# Nanobody swaps against a galectin-4-like protein

The target was a galectin-4-like protein from Dendropsophus ebraccatus.

Target sequence: MMAKNHKSDQQEKTSPEAAMTLYASKGPYEAIFAANFGVYQSVTIIGHIPEDSNGLTVNLIKSKTCEIYHHLRIRLDENRTVRNSYLNGSWGIENWDTPVTGFERGKDFMMEIKNEGAGVSVYGNGIFSFSFNHRKPFNEIDTVQLSGDCKFYSLQF

Starting nanobody, numbered sequentially along the chain: EVQLVESGGGLVQTGGSLRLSCTASGSISSIYEMGWYRQVPGTQYELVAGITNGGQIKYEDSVKGRFTISRDNAKNTLYLQMNSLKPEDTGMYYCAGRLSPRDDTSWGQGTQVTVSS

The predicted pose of the binder on its target:
């Protein structure tokens, strides 16, 4: 019964802080989630990848501990996506895929990072790019960080 | 900035072997990941093999069982042993390294490998 009240408030969100206009620069940018990063919630990032870009990074973190639950990196110079974690003072086992899908030099991008429950799925311009499993509880993730060789226009969550 | 220099490329017949070497200006024991990439002109770079300072090793499927990546921290050298070479292995081979999981990748100048039929 009490859970319905929070869902109703979140679905009627009109706050301008749920979407951030960025200044077309490579950052770094950081934003705190307005609500929990729950199952089926998404982070959407809009920007542009220059012709000479080496790629971009998105970190999903627990800000209190500075732990990186998801280190998501598009490495265009390597033609790879790489994913890792920085937990308990150390990097974990790196996952990677090749080739890069959904992200291209010289083009605008809309990056979606969707919580699927077991992990995140990442899309570029609606095209599935890669996934990464949660290594710690996703309800502890409270912050998204953006950086890289691209121009960031907006962050929506 | 890490400088990387490759050597050991050349012309070899199908079924032959080559050993590529890569030296670094700094200690390779402090580099998080080093690896070998290749490119046939007009194509994208392809990861051939990678090795982390923690010993995690990666191979592209088409080279598994034929190529072996290794490093010798005492000689500060990364190796790629290439056996049972095929014409499809022809390309420019690059040594690459990144100092940490979040750092950008440094690239060598490349060494040509040509496998003749």
């Amino acid at each position: 019964m009490m859970a319905k009240n929070h869902k109703s408030d979140q679905q009627e969100k009109t706050s301008p802080e749920a979407a951030m206009t960025l200044y077309a620069s490579k950052g770094p940018y950081e934003a705190i989630f307005a609500a929990n990063f729950g199952v089926y919630q998404s982070v959407t990032i809009i920007g542009h990848i220059p012709e000479d870009s080496n790629g971009l990074t998105v970190n999903l973190i627990k800000s209190k501990t500075c732990e990186i639950y998801h280190h998501l990196r598009i490495r265009l110079d390597e033609n790879r996506t790489v994913r890792n974690s920085y937990l308990n003072g150390s990097w974990g086992i790196e996952n990677w895929d090749t080739p890069v899908t959904g992200f291209e030099r010289g083009k605008d991008f809309m990056m979606e990072i969707k919580n699927e429950g077991a992990g995140v799925s990442v899309y570029g311009n609606g095209i599935f790019s890669f996934s990464f499993n949660h290594r710690k509880p996703f309800n502890e993730i409270d912050t998204v960080q953006l950086s890289g060789d691209c121009k960031f226009y907006s962050l929506q969550f | 900035e890490v400088q990387l220099v490759e050597s050991g490329g050349g012309l070899v017949q199908t079924g032959g072997s080559l050993r590529l070497s890569c030296t670094a200006s700094g200690s390779i024991s402090s580099i998080y990941e080093m690896g070998w990439y290749r490119q046939v002109p007009g194509t994208q770079y392809e990861l051939v093999a990678g090795i982390t300072n923690g010993g995690q090793i990666k191979y592209e499927d088409s080279v598994k069982g034929r190529f072996t990546i290794s490093r010798d921290n005492a000689k500060n050298t990364l190796y790629l042993q290439m056996n049972s070479l095929k014409p499809e292995d022809t390309g420019m081979y690059y040594c690459a390294g990144r100092l940490s999981p979040r750092d950008d990748t440094s690239w060598g100048q490349g060494t040509q490998v040509t496998v003749s039929s």

All structures and binding effects described here were computed, and none should be taken as an experimental result.

## I31F+R102E

Binder Ile31 in CDR1 had no consistent target contact, while Arg102 in CDR3 lay against target Trp91 and made a backbone hydrogen bond with target Arg73. The double mutant ranked worse than the starting design, which remained the current lead. It could not be placed reliably on the target. Glutamate may have been a poor neighbour for Trp91, but neither swap was tested alone.

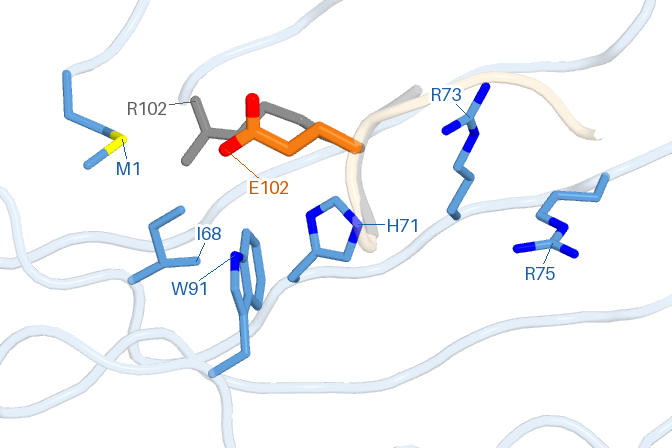
R102E near target His71, Arg73 and Trp91, with the old side chain in gray, the new one in orange and target residues in blue. In every panel, a dashed line is a polar contact in that particular model; some don't hold up in repeat predictions, and the text doesn't count them.

## D103G

Binder Asp103 in CDR3 hydrogen-bonded through its backbone to target Arg75. Glycine here was predicted to weaken binding greatly, and no dependable pose emerged. Glycine can make the same backbone bond, so the cause may have been a floppier loop or the loss of negative charge near the target's arginines.

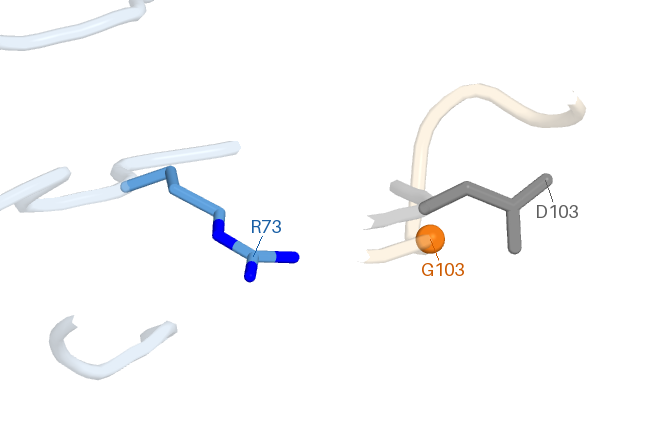
D103G beside target Arg73.

## R98K

Binder Arg98 in CDR3 formed a salt bridge with target Glu94 and rested against target Arg75, close to the like charges of that residue and target Arg80. With lysine, the modelled interface deteriorated sharply, leaving the binder's position uncertain. Positive charge alone seemed insufficient. Arginine's flat guanidinium group can stack on another arginine while pairing with a carboxylate, which lysine cannot reproduce.

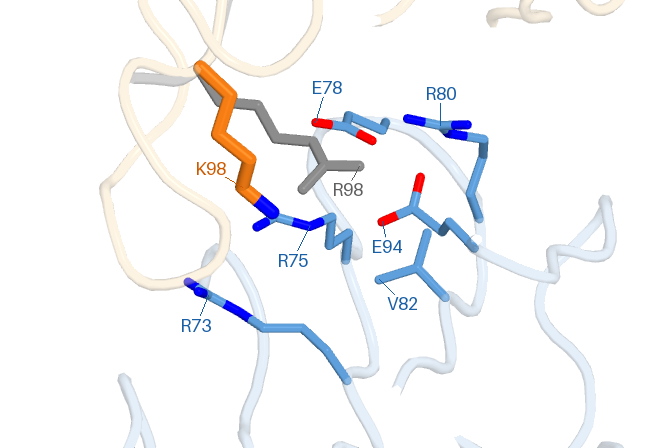
R98K overlaid on the earlier pose, among target Arg75, Arg80 and Glu94.

## K58Y+T105A

Binder Lys58 in CDR2 touched target Trp96 and paired with Glu94, close to the positive Arg80. Binder Thr105 in CDR3 hydrogen-bonded to target Arg75 and Glu78. This mutant ranked far worse, and its contacts could not be assigned with confidence. Loss of the hydroxyl at 105 was a plausible cause, although the swaps were not separated.

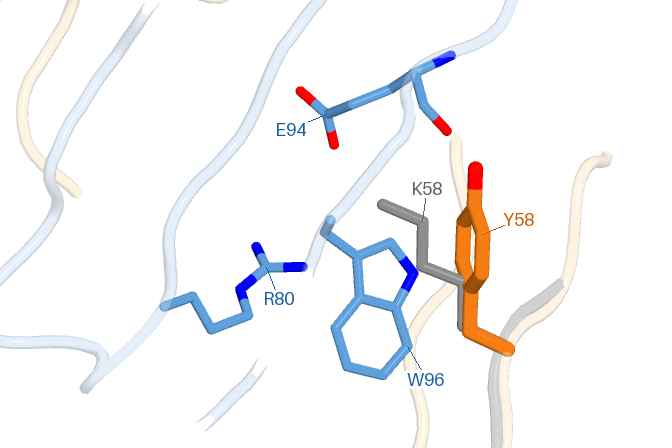
K58Y superimposed on the earlier pose, with target Arg80, Glu94 and Trp96.

## K58H

Binder Lys58, the neighbour of target Arg80, Glu94 and Trp96, was next changed alone. Histidine was predicted to strengthen binding, and this mutant became the current lead. His58 kept the Trp96 contact, while both the Glu94 salt bridge and the like-charge encounter with Arg80 disappeared. A mostly neutral ring beside the tryptophan, free of that repulsion, was probably worth more than the ion pair.

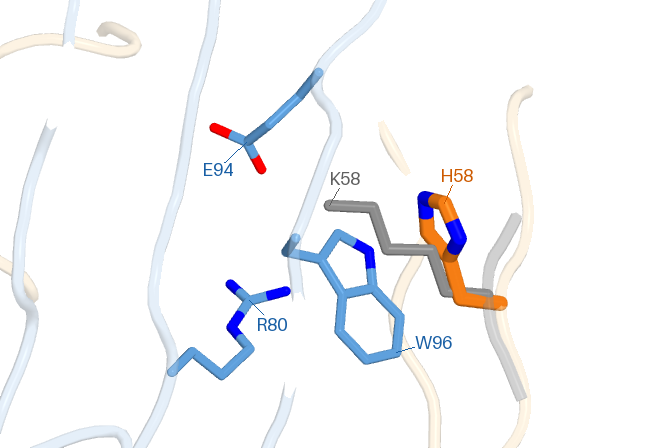
K58H with target Arg80, Glu94 and Trp96.

## D104S+T105N

In CDR3, binder Asp104 formed a salt bridge with target Arg73. Binder Thr105 hydrogen-bonded to target Arg75 and Glu78 and also pressed against the latter. Swapping both made the modelled interface much poorer, with no trustworthy placement. Serine removed the charge facing Arg73, and asparagine may have fitted badly in threonine's place; either could have been responsible.

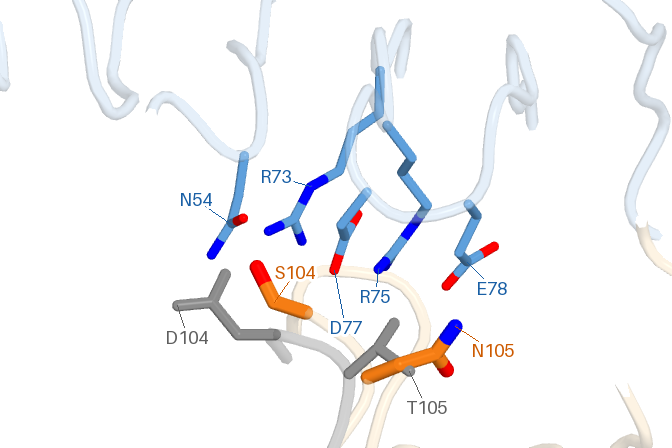
D104S+T105N laid onto the earlier pose, near target Arg73, Arg75 and Glu78.

## T105W

Tryptophan replaced binder Thr105, the small polar partner of target Arg75 and Glu78. Predicted binding weakened severely, and the mutant found no convincing pose. The indole was probably too large for this space and offered no equivalent of the hydroxyl.

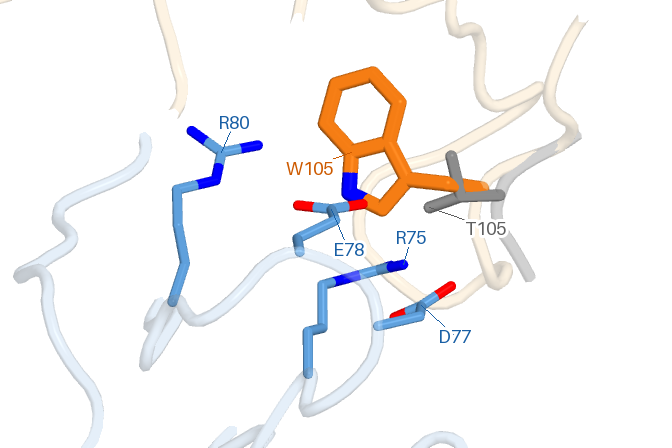
T105W overlaid on the earlier pose, with target Arg75, Asp77, Glu78 and Arg80.

## D104N

Binder Asp104, paired with target Arg73, was changed to its neutral amide. The mutant ranked far below the current lead, and its binding geometry was unresolved. Because asparagine is almost the same size and shape as aspartate, this pointed to the negative charge as the important feature.

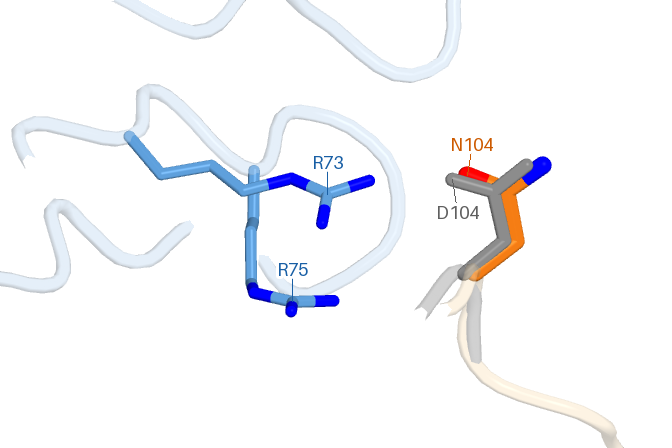
D104N superimposed on the earlier pose, beside target Arg73 and Arg75.

## Y32Q

Binder Tyr32 in CDR1 hydrogen-bonded to target Asn84. Glutamine left the ranking essentially unchanged and was not carried forward. Gln32 only grazed Asn84, suggesting that the original hydrogen bond contributed little.

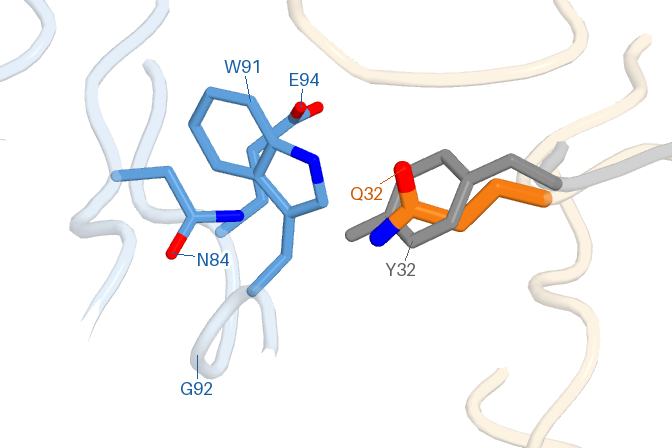
Y32Q near target Asn84, Trp91 and Glu94.

## R102I

Binder Arg102 leaned on target Trp91 and made a backbone hydrogen bond with target Arg73. The modelled interface improved with isoleucine, which joined His58 in the current lead. Ile102 preserved both interactions and also reached target His71. A compact hydrophobic side chain likely suited these rings, and removing a positive charge near the target's arginines may also have helped.

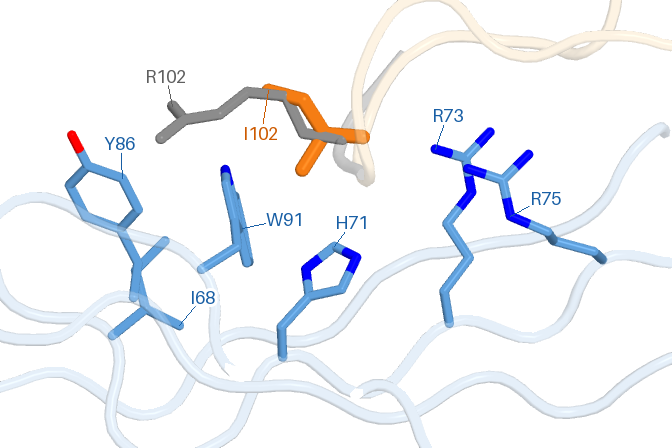
R102I among target His71, Arg73, Tyr86 and Trp91.

## H58W

Binder His58, which sat against target Trp96, was enlarged to tryptophan. This swap was predicted to weaken binding and was dropped. Trp58 still met Trp96, but binder Thr105 lost its packing against target Glu78. The larger ring may have shifted the binder enough to loosen another part of the interface.

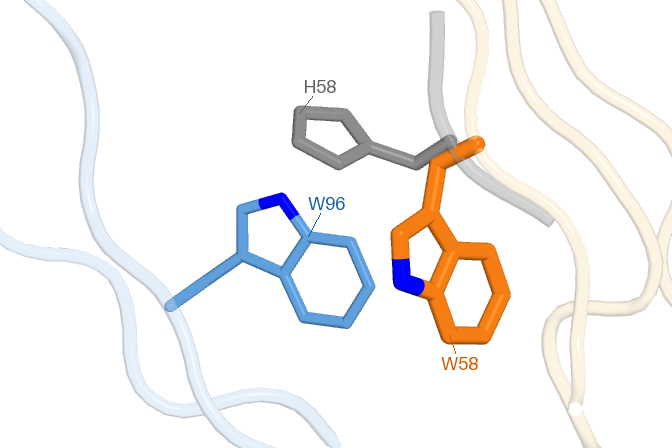
H58W beside target Trp96.

## R98F+I102N

In the current lead, binder Arg98 lay against target Arg75 and formed salt bridges with target Glu78 and Glu94. Binder Ile102 contacted target His71 and Trp91, with a backbone bond to Arg73. The double mutant ranked much worse and yielded no reliable complex. Phenylalanine could not form salt bridges and asparagine offered less hydrophobic surface, but their separate costs were unknown.

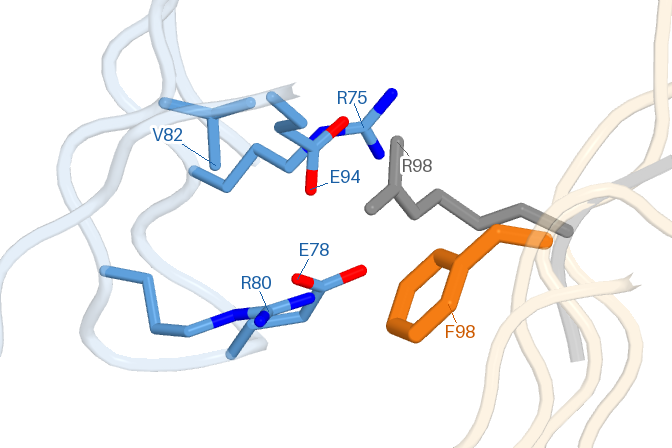
R98F laid onto the earlier pose, with target Arg75, Glu78, Arg80 and Glu94.

## D103Q

Glutamine replaced binder Asp103, whose contact was a backbone hydrogen bond to target Arg75. The modelled interface deteriorated, so aspartate stayed. Gln103 retained that bond, and the contacts did not explain the result. A role for aspartate in loop shape or longer-range attraction would fit both this mutant and D103G.

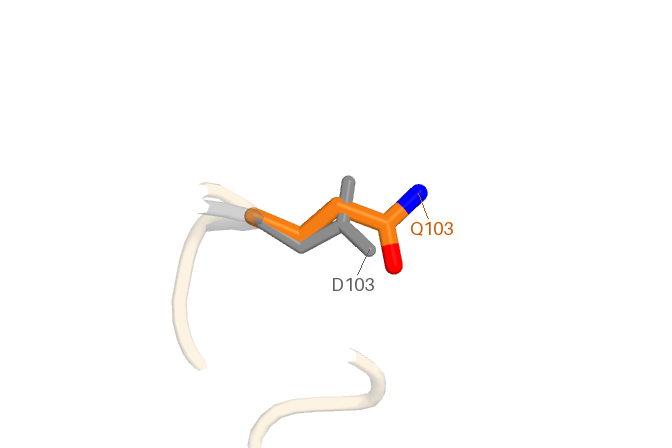
D103Q, with no target residue near enough to be drawn.

## T105Y

Binder Thr105, still hydrogen-bonded to target Arg75 and Glu78, was swapped for tyrosine. A large loss of binding was predicted, and the pose became uncertain. Tyrosine carries its hydroxyl at the far end of a bulky ring, so the result suggested, as with tryptophan, that space here was tight.

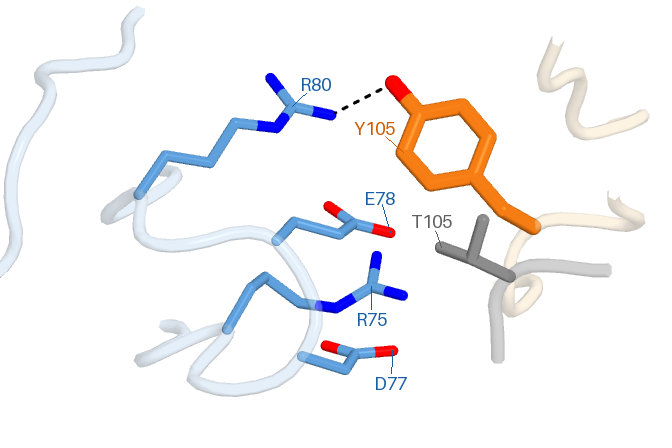
T105Y near target Arg75, Asp77, Glu78 and Arg80.

## H58Y+T105S

Binder His58 contacted target Trp96, while binder Thr105 engaged target Arg75 and Glu78. Together these swaps ranked better, and both entered the current lead. Tyr58 rested on Trp96, and Ser105 kept only the hydrogen bond to Glu78. Elsewhere, binder Leu47 lost contact with target Arg80, and binder Arg98 lost its salt bridge to Glu78.

These losses did not explain the gain, and neither swap could be credited alone. Tyr58 had also appeared in the much poorer K58Y+T105A mutant, which hinted that a small hydroxyl-bearing residue at 105 mattered, though those designs also differed at 102.

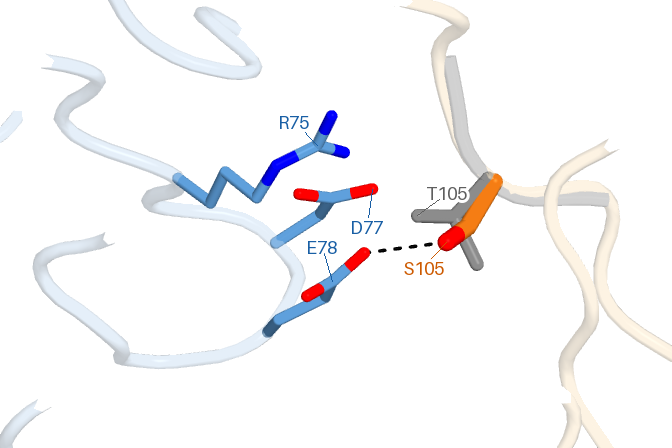
T105S beside target Arg75, Asp77 and Glu78.

## Y58I

Isoleucine replaced binder Tyr58 against target Trp96. The swap was predicted to weaken binding, so tyrosine was retained. Ile58 still touched Trp96, and binder Tyr37 in the framework gained a hydrogen bond to target Arg80. A flat ring probably matched the tryptophan better than a branched aliphatic chain did.

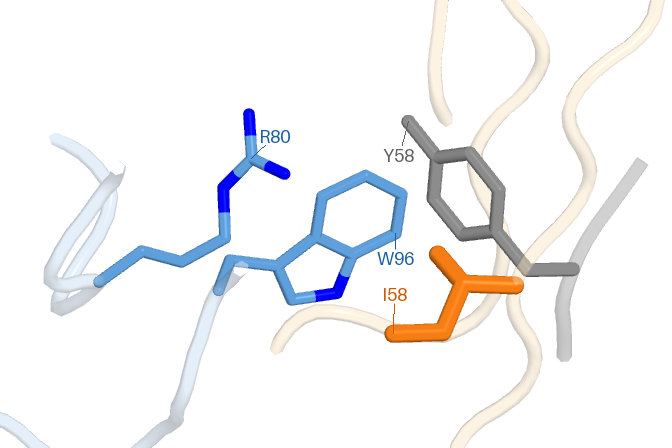
Y58I with target Arg80 and Trp96.

## The final design and the target's preferences

The best design was K58Y+R102I+T105S, which ranked far better than the start and had a confidently predicted interface.

Final sequence: EVQLVESGGGLVQTGGSLRLSCTASGSISSIYEMGWYRQVPGTQYELVAGITNGGQIYYEDSVKGRFTISRDNAKNTLYLQMNSLKPEDTGMYYCAGRLSPIDDSSWGQGTQVTVSS

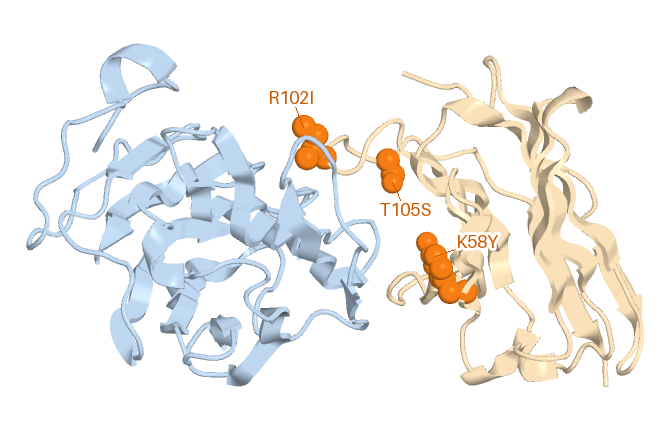
The whole final complex, with the target in pale blue, the binder in pale orange and side chains that differ from the start as orange spheres.

The predictions favored a CDR3 that matched the target's charged patch, with binder Arg98 against target Arg75 and Glu94, and binder Asp104 paired with target Arg73. Even the conservative R98K and D104N were very costly. Aspartate was also preferred at binder 103, despite making only a backbone contact. At binder 105, the favored designs had serine or threonine hydrogen-bonded to target Glu78.

Beside the target's tryptophans, the predictions favored uncharged packing: isoleucine at binder 102, alongside Pro101, on target Trp91, and a medium-sized ring, histidine or tyrosine, at binder 58 on target Trp96. Framework residues also took part, including binder Leu47 on target Trp96, Tyr37 on target Glu78, and Trp107 on target Asp77 and Glu78, but these were never varied. Binder position 32 tolerated glutamine.

The modelled results argued against glycine or glutamine at binder 103, neutralizing 104, replacing Arg98, bulky aromatics at 105, and lysine, tryptophan or isoleucine at 58.